Designing a minibinder against ketohydroxyglutarate aldolase from Cyanophyceae

The target is ketohydroxyglutarate aldolase from Cyanophyceae, and the sequence used here may be only one domain of it.

Target sequence: MAKVNLTVSVADSHLDRILDVAEGLRAAGLQVQQIMDAIGVIIGTCEAEQVGALSQVAGVAHIEKAQGFQLQPPDSPIQ

The binder is a minibinder of 81 residues, and every replacement below is made in it, never in the target.

Starting binder sequence: DRPYTTWQSVANADGNRITAVMEFNDNTGEAFGLFTSKRGTYIAQATAPNDEEAMRMMDDVARRIFPELRDFDFEWERLER

A model of the two together, with the target as the first chain:
Amino acid sequence: MAKVNLTVSVADSHLDRILDVAEGLRAAGLQVQQIMDAIGVIIGTCEAEQVGALSQVAGVAHIEKAQGFQLQPPDSPIQ
Amino acid sequence: DRPYTTWQSVANADGNRITAVMEFNDNTGEAFGLFTSKRGTYIAQATAPNDEEAMRMMDDVARRIFPELRDFDFEWERLER
């Protein structure tokens, strides 16, 4: 149905393995957009009904919905 | 060998602590911003020609989200990895 923007907080026990957590999230349906390993957060989108499965991925501490902003260059969106 | 530079700033206004993190890719011009506070979490995505312009764009977004920041300038600090 609708895509939702999420931030996924990685548990302290898995911070050194954040790439493994990201792979688990991808397998569960998250489209990973950015891995902010400096702060232990993975940003991505998924279908709204998939959010529950993401919370069960090993290494996930919590998931929070976020409001997203897409900033465009002033000239043209096609460039 | 990371393509992204990570920047952080913290603002305190009217008892609200806002943490801002931005990552910028010098190769693609992609910037990702994450703003967290007790009132919500916000992400921003932009394309910018350099990190200074990306920071300016993120400052503008933050002031729209958090009106208590209109008199504050973020001081972006690079996070070492």
């Amino acid at each position: 149905m609708a895509k939702v923007n999420l931030t996924v907080s990685v548990a302290d026990s898995h911070l050194d393995r954040i790439l493994d957590v990201a792979e688990g999230l991808r397998a569960a349906g998250l489209q990973v957009q950015q891995i902010m390993d400096a702060i232990g957060v993975i940003i991505g989108t998924c279908e709204a009904e998939q959010v529950g499965a993401l919370s069960q991925v090993a290494g996930v501490a919590h998931i929070e919905k976020a409001q997203g902003f897409q900033l465009q260059p002033p000239d043209s969106p096609i460039q | 060998d990371r393509p992204y530079t990570t920047w952080q700033s913290v603002a305190n206004a009217d008892g609200n602590r806002i943490t801002a993190v931005m990552e910028f890719n010098d190769n693609t011009g992609e910037a990702f911003g994450l703003f967290t506070s007790k009132r919500g979490t916000y992400i921003a995505q932009a394309t910018a020609p350099n990190d200074e312009e990306a920071m300016r764009m993120m400052d503008d977004v933050a002031r729209r989200i958090f009106p208590e920041l209109r008199d504050f300038d973020f001081e972006w600090e690079r996070l070492e990895r």

Everything here is computed, not measured: the structures come from prediction and so do the outcomes, with no assay behind either.

The starting design lays its fourth strand along the target stretch from Glu64 to Leu71. Binder residues Thr41, Ile43 and Gln45 make backbone hydrogen bonds there, to Gln67, Phe69 and Leu71. Between them, binder Tyr42 lies against target Gln67 and Phe69. Helix 1 adds Met57, Val61 and Ile65, which cover target Leu71 and Phe69. On the other side of the site, binder Phe32, Leu34, Val21 and Glu23 meet the target strand from Gln33 to Met36 and its neighbours Ile39 and Val41. Two arginines at the ends of the binder, Arg2 and Arg81, form salt bridges with target Asp37. The surface therefore offers exposed strand backbone, greasy patches around Phe69, Leu71 and Met36, and acidic spots at Asp37 and Glu64.

The first step combines two replacements, V21L on strand 2 and M57E on helix 1. Predicted affinity falls, and the starting design remains the best design so far. Val21 touches target Ile39, and the leucine still does. At position 57, methionine covers target Leu71, while glutamate hardly reaches it. Binder Phe32 and Val61 pick up contacts with Ile43 and Phe69 of the target, but Tyr4 loses its hydrogen bond to Gln34. A likely reason for the drop is that a charged side chain is a poor partner for Leu71, though the pair was never separated.

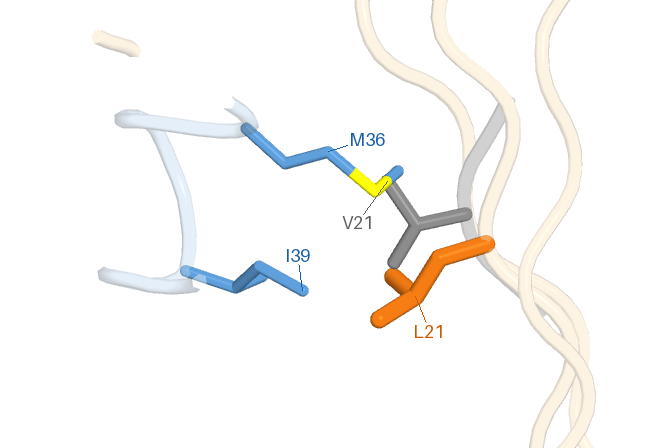
Close-up of V21L, with the old side chain in gray, the new one in orange and target residues Met36 and Ile39 in blue. These views use one predicted model apiece and draw its polar contacts as dashes; some don't hold up in repeat predictions, and the text doesn't count them.

The second step is a single replacement, E23D on strand 2. Predicted affinity rises, and the new design becomes the best design so far. Glu23 hydrogen-bonds to target Gln34 and lies against Met36, but its negative charge also sits close to that of target Asp37. Aspartate is one carbon shorter. It keeps the partners at Gln34 and Met36, and the close approach to Asp37 is gone. Relief of that repulsion probably accounts for the gain. Nearby, Val21 now touches Met36 as well, while Arg81 keeps its salt bridge to Asp37 but loses some packing against it.

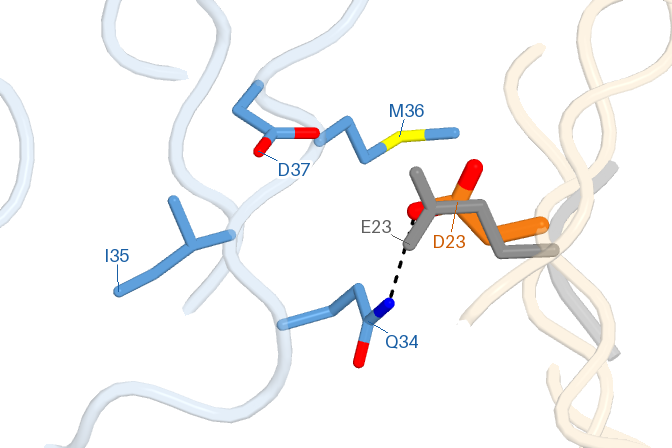
Close-up of E23D, with target residues Gln34, Ile35, Met36 and Asp37.

Step three brings L34Q on strand 3 together with A46V on strand 4. Predicted affinity falls, so the E23D design is kept. Leu34 rests against target Met36 in a region that also holds Ile39 and Val41. Glutamine has only slight contact with these residues and with Thr7. Valine at position 46 still covers target Leu71, just as alanine did. The polar amide among greasy target side chains is the more plausible cause, but the two replacements were made together, so the valine cannot be cleared.

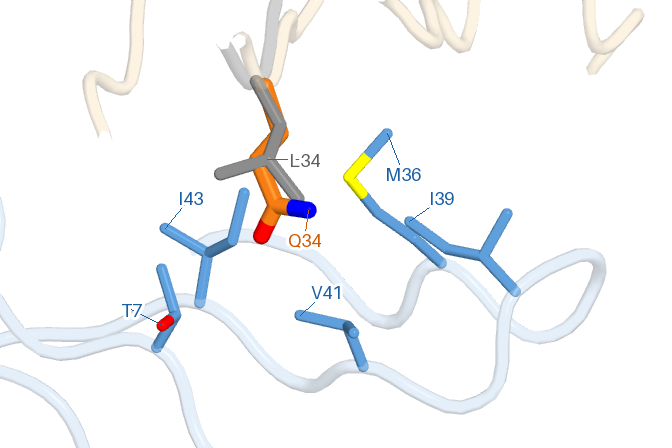
Close-up of L34Q, with target residues Thr7, Met36, Ile39, Val41 and Ile43.

Step four returns to position 23 with D23G. Predicted affinity falls, and the design carrying Asp23 stays the best design so far. Glycine has no side chain, so the hydrogen bond to target Gln34 disappears and little contact with Met36 is left. Binder Leu34 also loses its hold on Met36. Tyr4 gains hydrogen bonds to Asp37, but these do not make up the difference. Taken with the second step, this suggests that position 23 does useful work through a short polar side chain.

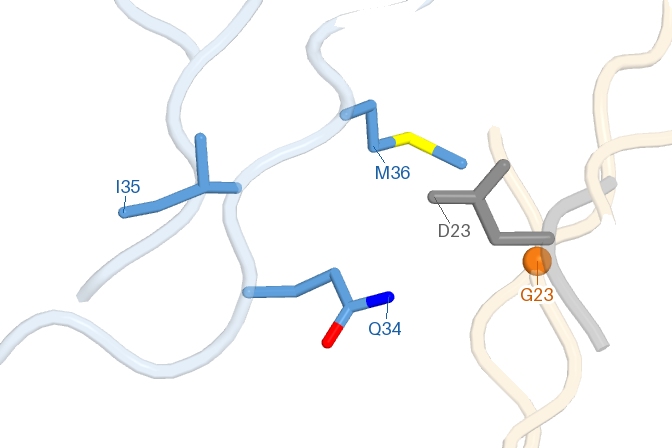
Close-up of D23G, with target residues Gln34, Ile35 and Met36.

In step five, T6L on strand 1 is paired with A44I on strand 4. Predicted affinity falls, and nothing is carried forward. Thr6 sits against target Ala38, whereas leucine there makes only weak contact with Ala38 and Ile39. Ala44 hardly meets the target, and isoleucine reaches both Phe69 and Leu71. On paper the second change adds greasy contact, yet the design as a whole does worse. Binder Val21 loses Met36, and binder Ile43 trades target Asn5 for Thr7. The contacts do not settle which replacement is to blame.

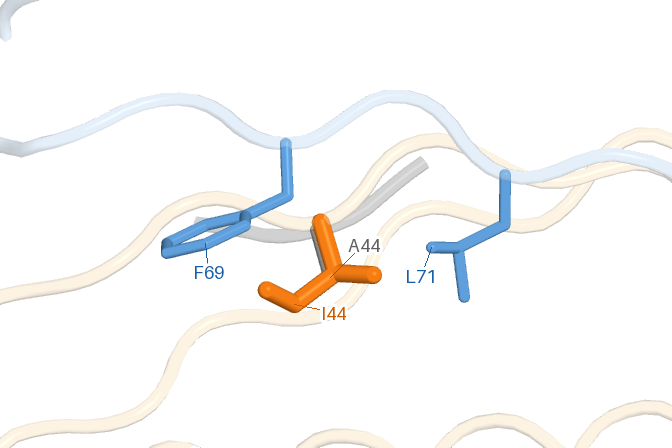
Close-up of A44I, with target residues Phe69 and Leu71.

Step six repeats D23G, this time with L79P in the loop near the end of the chain. Predicted affinity falls sharply, and the best design so far is unchanged. Position 23 again gives up its hydrogen bond to target Gln34 and most of its contact with Met36. Leu79 had only a faint touch on target Ile39, and proline has no lasting contact at all. The fall is larger than with D23G alone, so the proline may add harm of its own, perhaps because its rigid ring does not suit the loop. The lost contact at position 79 is too small to explain it.

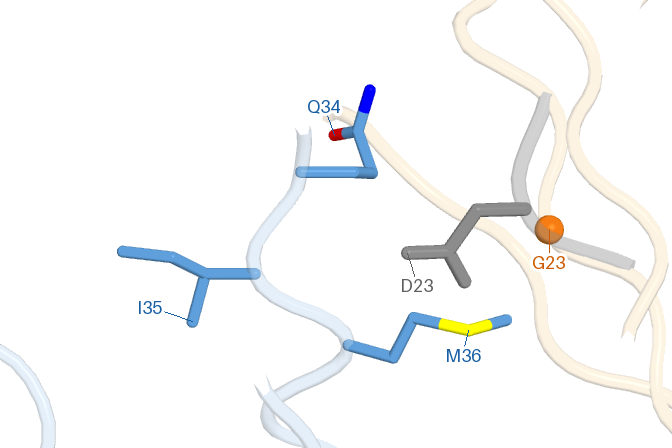
Close-up of D23G, made here alongside L79P, with target residues Gln34, Ile35 and Met36.

Step seven joins two replacements on strand 4, T41A and Q45N. Predicted affinity stays level, and the pair is not carried forward. Thr41 gives a side-chain hydrogen bond to target Glu64, which alanine cannot make. Alanine does keep the packing on Glu64 and Ala66 and the backbone pairing with Gln67. Asn45 retains the backbone bonds to Phe69 and Leu71 and adds a hydrogen bond to Gln70. One bond goes and another arrives, which may be why the total hardly moves.

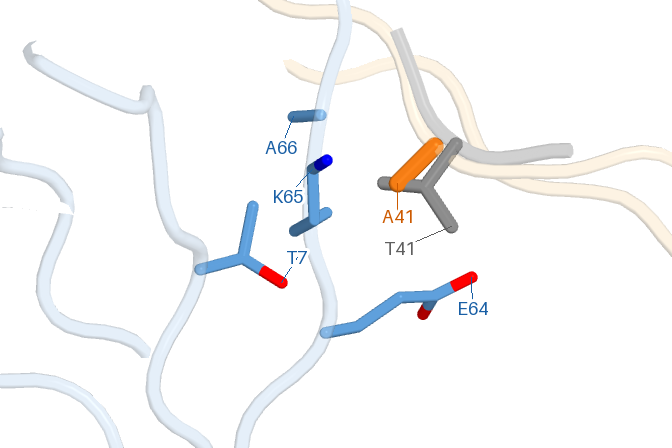
Close-up of T41A, with target residues Thr7, Glu64, Lys65 and Ala66.

Step eight is N27D, in a loop. Predicted affinity is essentially unchanged, and the best design so far stands. Neither asparagine nor aspartate at position 27 has a steady contact with the target. The replacement adds a negative charge, but away from the interface, which fits the flat result. Met57 gains contact with target Pro74, with no visible benefit.

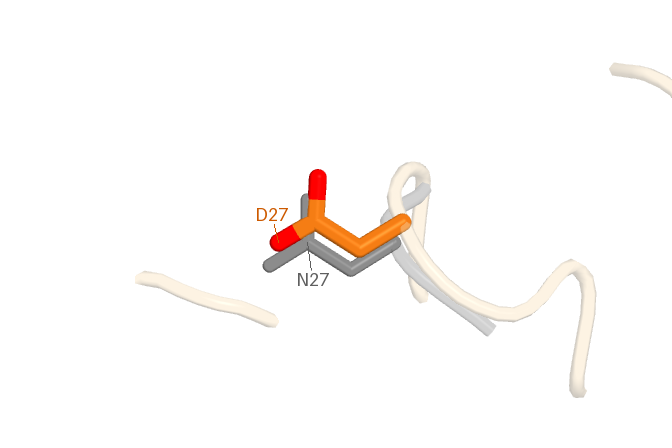
Close-up of N27D, where no target residue is near enough to be drawn.

Step nine is Y42F, in the middle of strand 4. Predicted affinity does not shift noticeably, and tyrosine is kept. Both side chains lie against target Gln67 and Phe69. Phenylalanine differs only in lacking the hydroxyl, for which no hydrogen bond to the target is seen. The aromatic ring appears to be the part that counts.

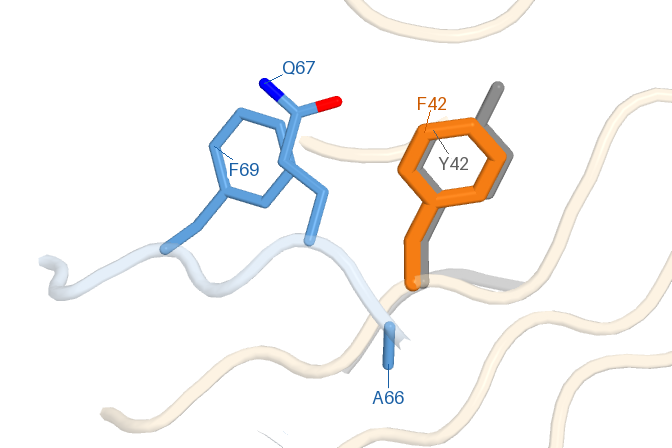
Close-up of Y42F, with target residues Ala66, Gln67 and Phe69.

Step ten is E53Q, on helix 1. Predicted affinity comes out about even, and Glu53 remains. Neither side chain has a steady contact with the target, so removing this negative charge has little to act on at the interface.

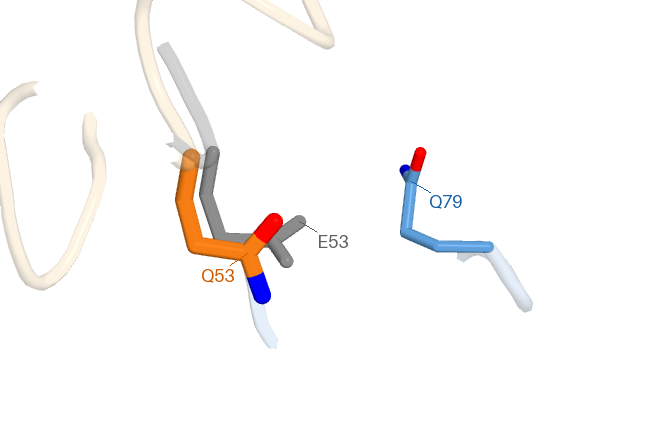
Close-up of E53Q, with target residue Gln79.

Step eleven pairs T41A with V61L, the latter on helix 1. Predicted affinity rises, and both replacements are carried into the best design so far. Alanine again gives up the hydrogen bond to target Glu64 while keeping Ala66 and the backbone pairing with Gln67. Leu61 covers target Phe69 and Leu71, the same two residues as valine, with a larger greasy side chain. T41A brought no gain beside Q45N, so the leucine is the likelier source, but V61L was never tried alone.

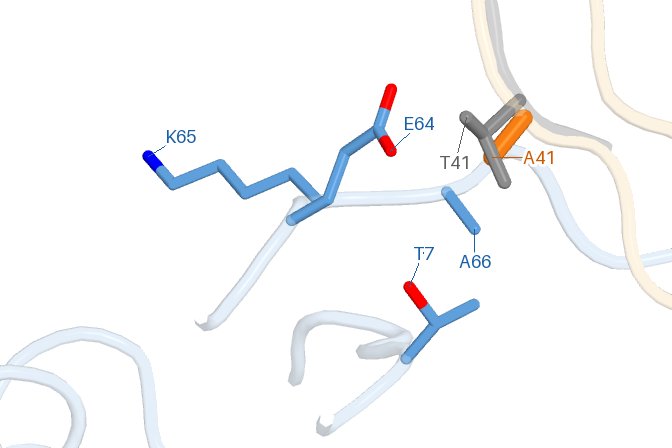
Close-up of T41A, made here alongside V61L, with target residues Thr7, Glu64, Lys65 and Ala66.

Step twelve is F32P, on strand 3. Predicted affinity drops steeply, and Phe32 stays. The phenylalanine spreads over target Gln33, Gln34 and Ile43, while proline keeps only Gln34. The loss also spreads to neighbours: Tyr4 lets go of Gln34, and both Asp23 and Leu34 lose Met36. Proline fits badly inside a strand, so the damage probably includes the binder's own shape as well as the missing ring.

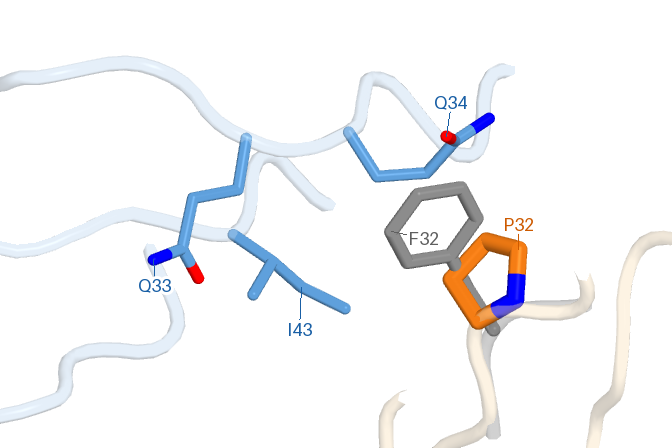
Close-up of F32P, with target residues Gln33, Gln34 and Ile43.

Step thirteen places two amides on helix 1, L61Q and I65N. Predicted affinity falls, and the leucine and isoleucine are retained. The contacts look the same on paper: position 61 still meets target Phe69 and Leu71, and position 65 still meets Phe69. What changes is their character, since polar groups now face greasy ones. That mismatch is a reasonable explanation, shared between two replacements that were not separated.

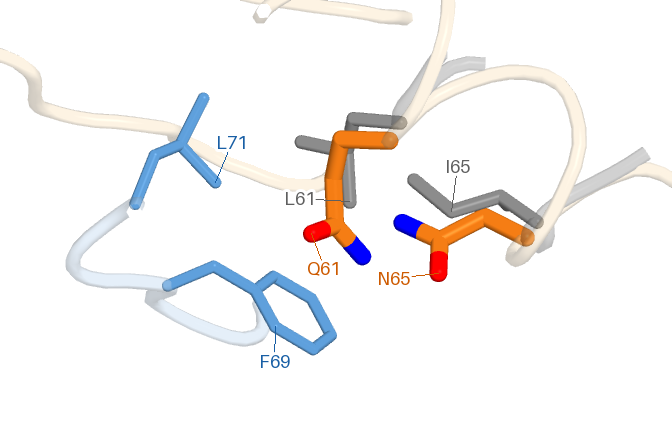
Close-up of L61Q and I65N, with target residues Phe69 and Leu71.

Step fourteen combines E53Q with D59E, both on helix 1. Predicted affinity rises, and the two are carried forward into the best design so far. The contacts offer little explanation. Gln53 only grazes target Pro74, and position 59 has no steady contact before or after. E53Q alone made no difference earlier, in a slightly different design, so D59E or the combination may matter, perhaps through the helix itself.

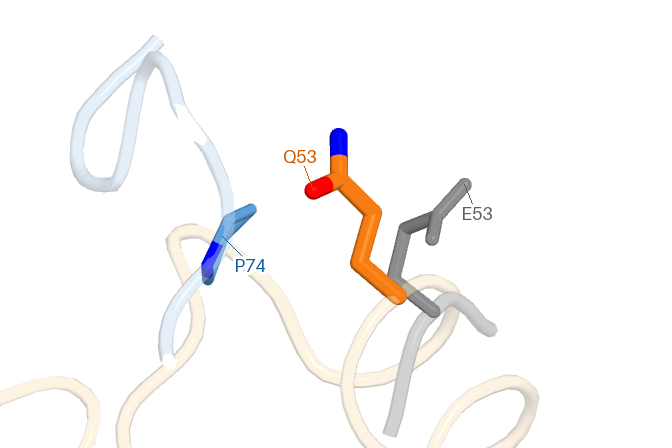
Close-up of E53Q, made here alongside D59E, with target residue Pro74.

Step fifteen tests G33A on strand 3 with Y42F. Predicted affinity barely stirs, and neither is adopted. Position 33 has no steady contact with the target as glycine or as alanine. Phe42 covers Gln67 and Phe69 as tyrosine does. Ala44 loses its touch on target Leu71, apparently at little cost.

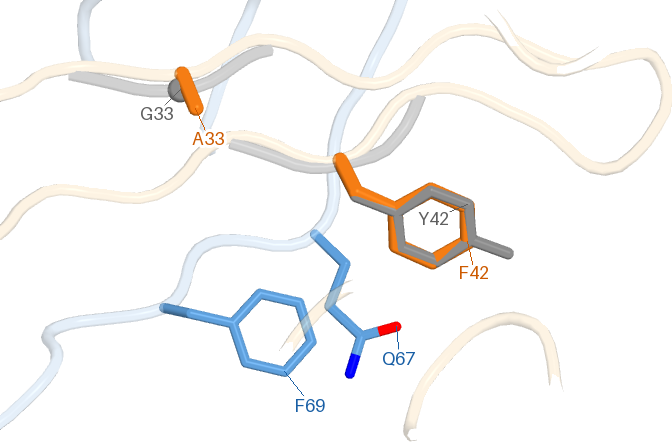
Close-up of Y42F and G33A, with target residues Gln67 and Phe69.

Step sixteen is Y42F alone, on the current best design so far. Predicted affinity is again much the same, and Tyr42 stays. The contacts with target Gln67 and Phe69 are unchanged, in line with the earlier view that the ring matters more than the hydroxyl.

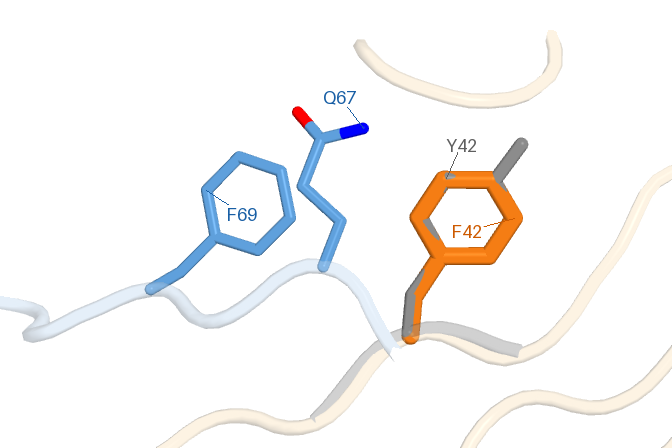
Close-up of Y42F on its own, with target residues Gln67 and Phe69.

Step seventeen joins A41K on strand 4 with L61A on helix 1. Predicted affinity falls, and Ala41 and Leu61 are kept. Lys41 forms a salt bridge with target Glu64 and touches Thr7, but gives up Ala66. Ala61 still reaches Leu71 but no longer Phe69. The new salt bridge does not rescue the design, and the lost greasy cover on Phe69 is a likely contributor, though the two effects cannot be divided.

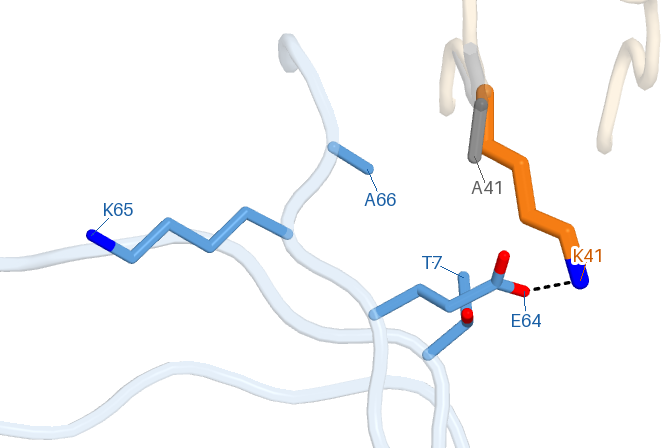
Close-up of A41K, with target residues Thr7, Glu64, Lys65 and Ala66.

The best design overall is the one from step fourteen. It carries E23D, T41A, E53Q, D59E and V61L, and its predicted affinity is far above that of the starting design.

Final binder sequence: DRPYTTWQSVANADGNRITAVMDFNDNTGEAFGLFTSKRGAYIAQATAPNDEQAMRMMEDLARRIFPELRDFDFEWERLER

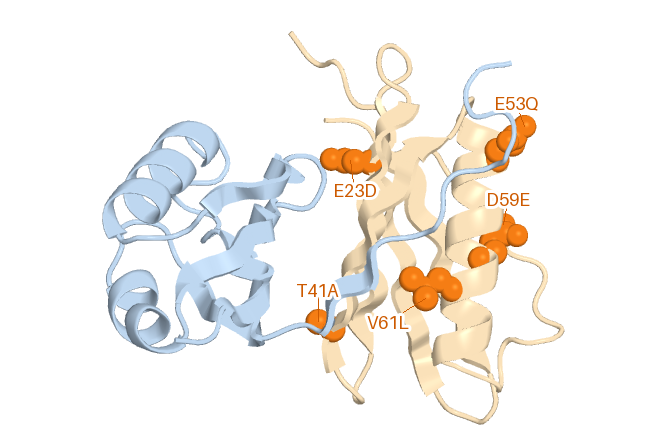
The whole final complex, with the target in pale blue, the binder in pale orange and the side chains that differ from the start as orange spheres.

For the next binder against this target, the predictions favor a strand paired along Gln67 to Leu71, with greasy side chains from a helix covering Phe69 and Leu71. Position 61 does best with leucine; the designs with glutamine or alanine there did worse, each time with a second replacement. Isoleucine at 65 and methionine at 57 look worth keeping on the same terms. Position 42 wants an aromatic ring, and tyrosine and phenylalanine serve equally well. On the other side, phenylalanine at 32 is strongly favored over proline, and leucine at 34 suits Met36 better than glutamine appears to. Position 23 wants aspartate: glutamate brings its charge too near Asp37, and glycine gives up the bond to Gln34. Position 41 tolerates alanine, and a lysine aimed at Glu64 has shown no benefit so far. Arg2 and Arg81 hold Asp37 in the final model, but neither was varied, so their worth is untested. The things to avoid are negative charge near Asp37, polar or charged groups against Phe69, Leu71 and Met36, and proline in the strand that carries Phe32.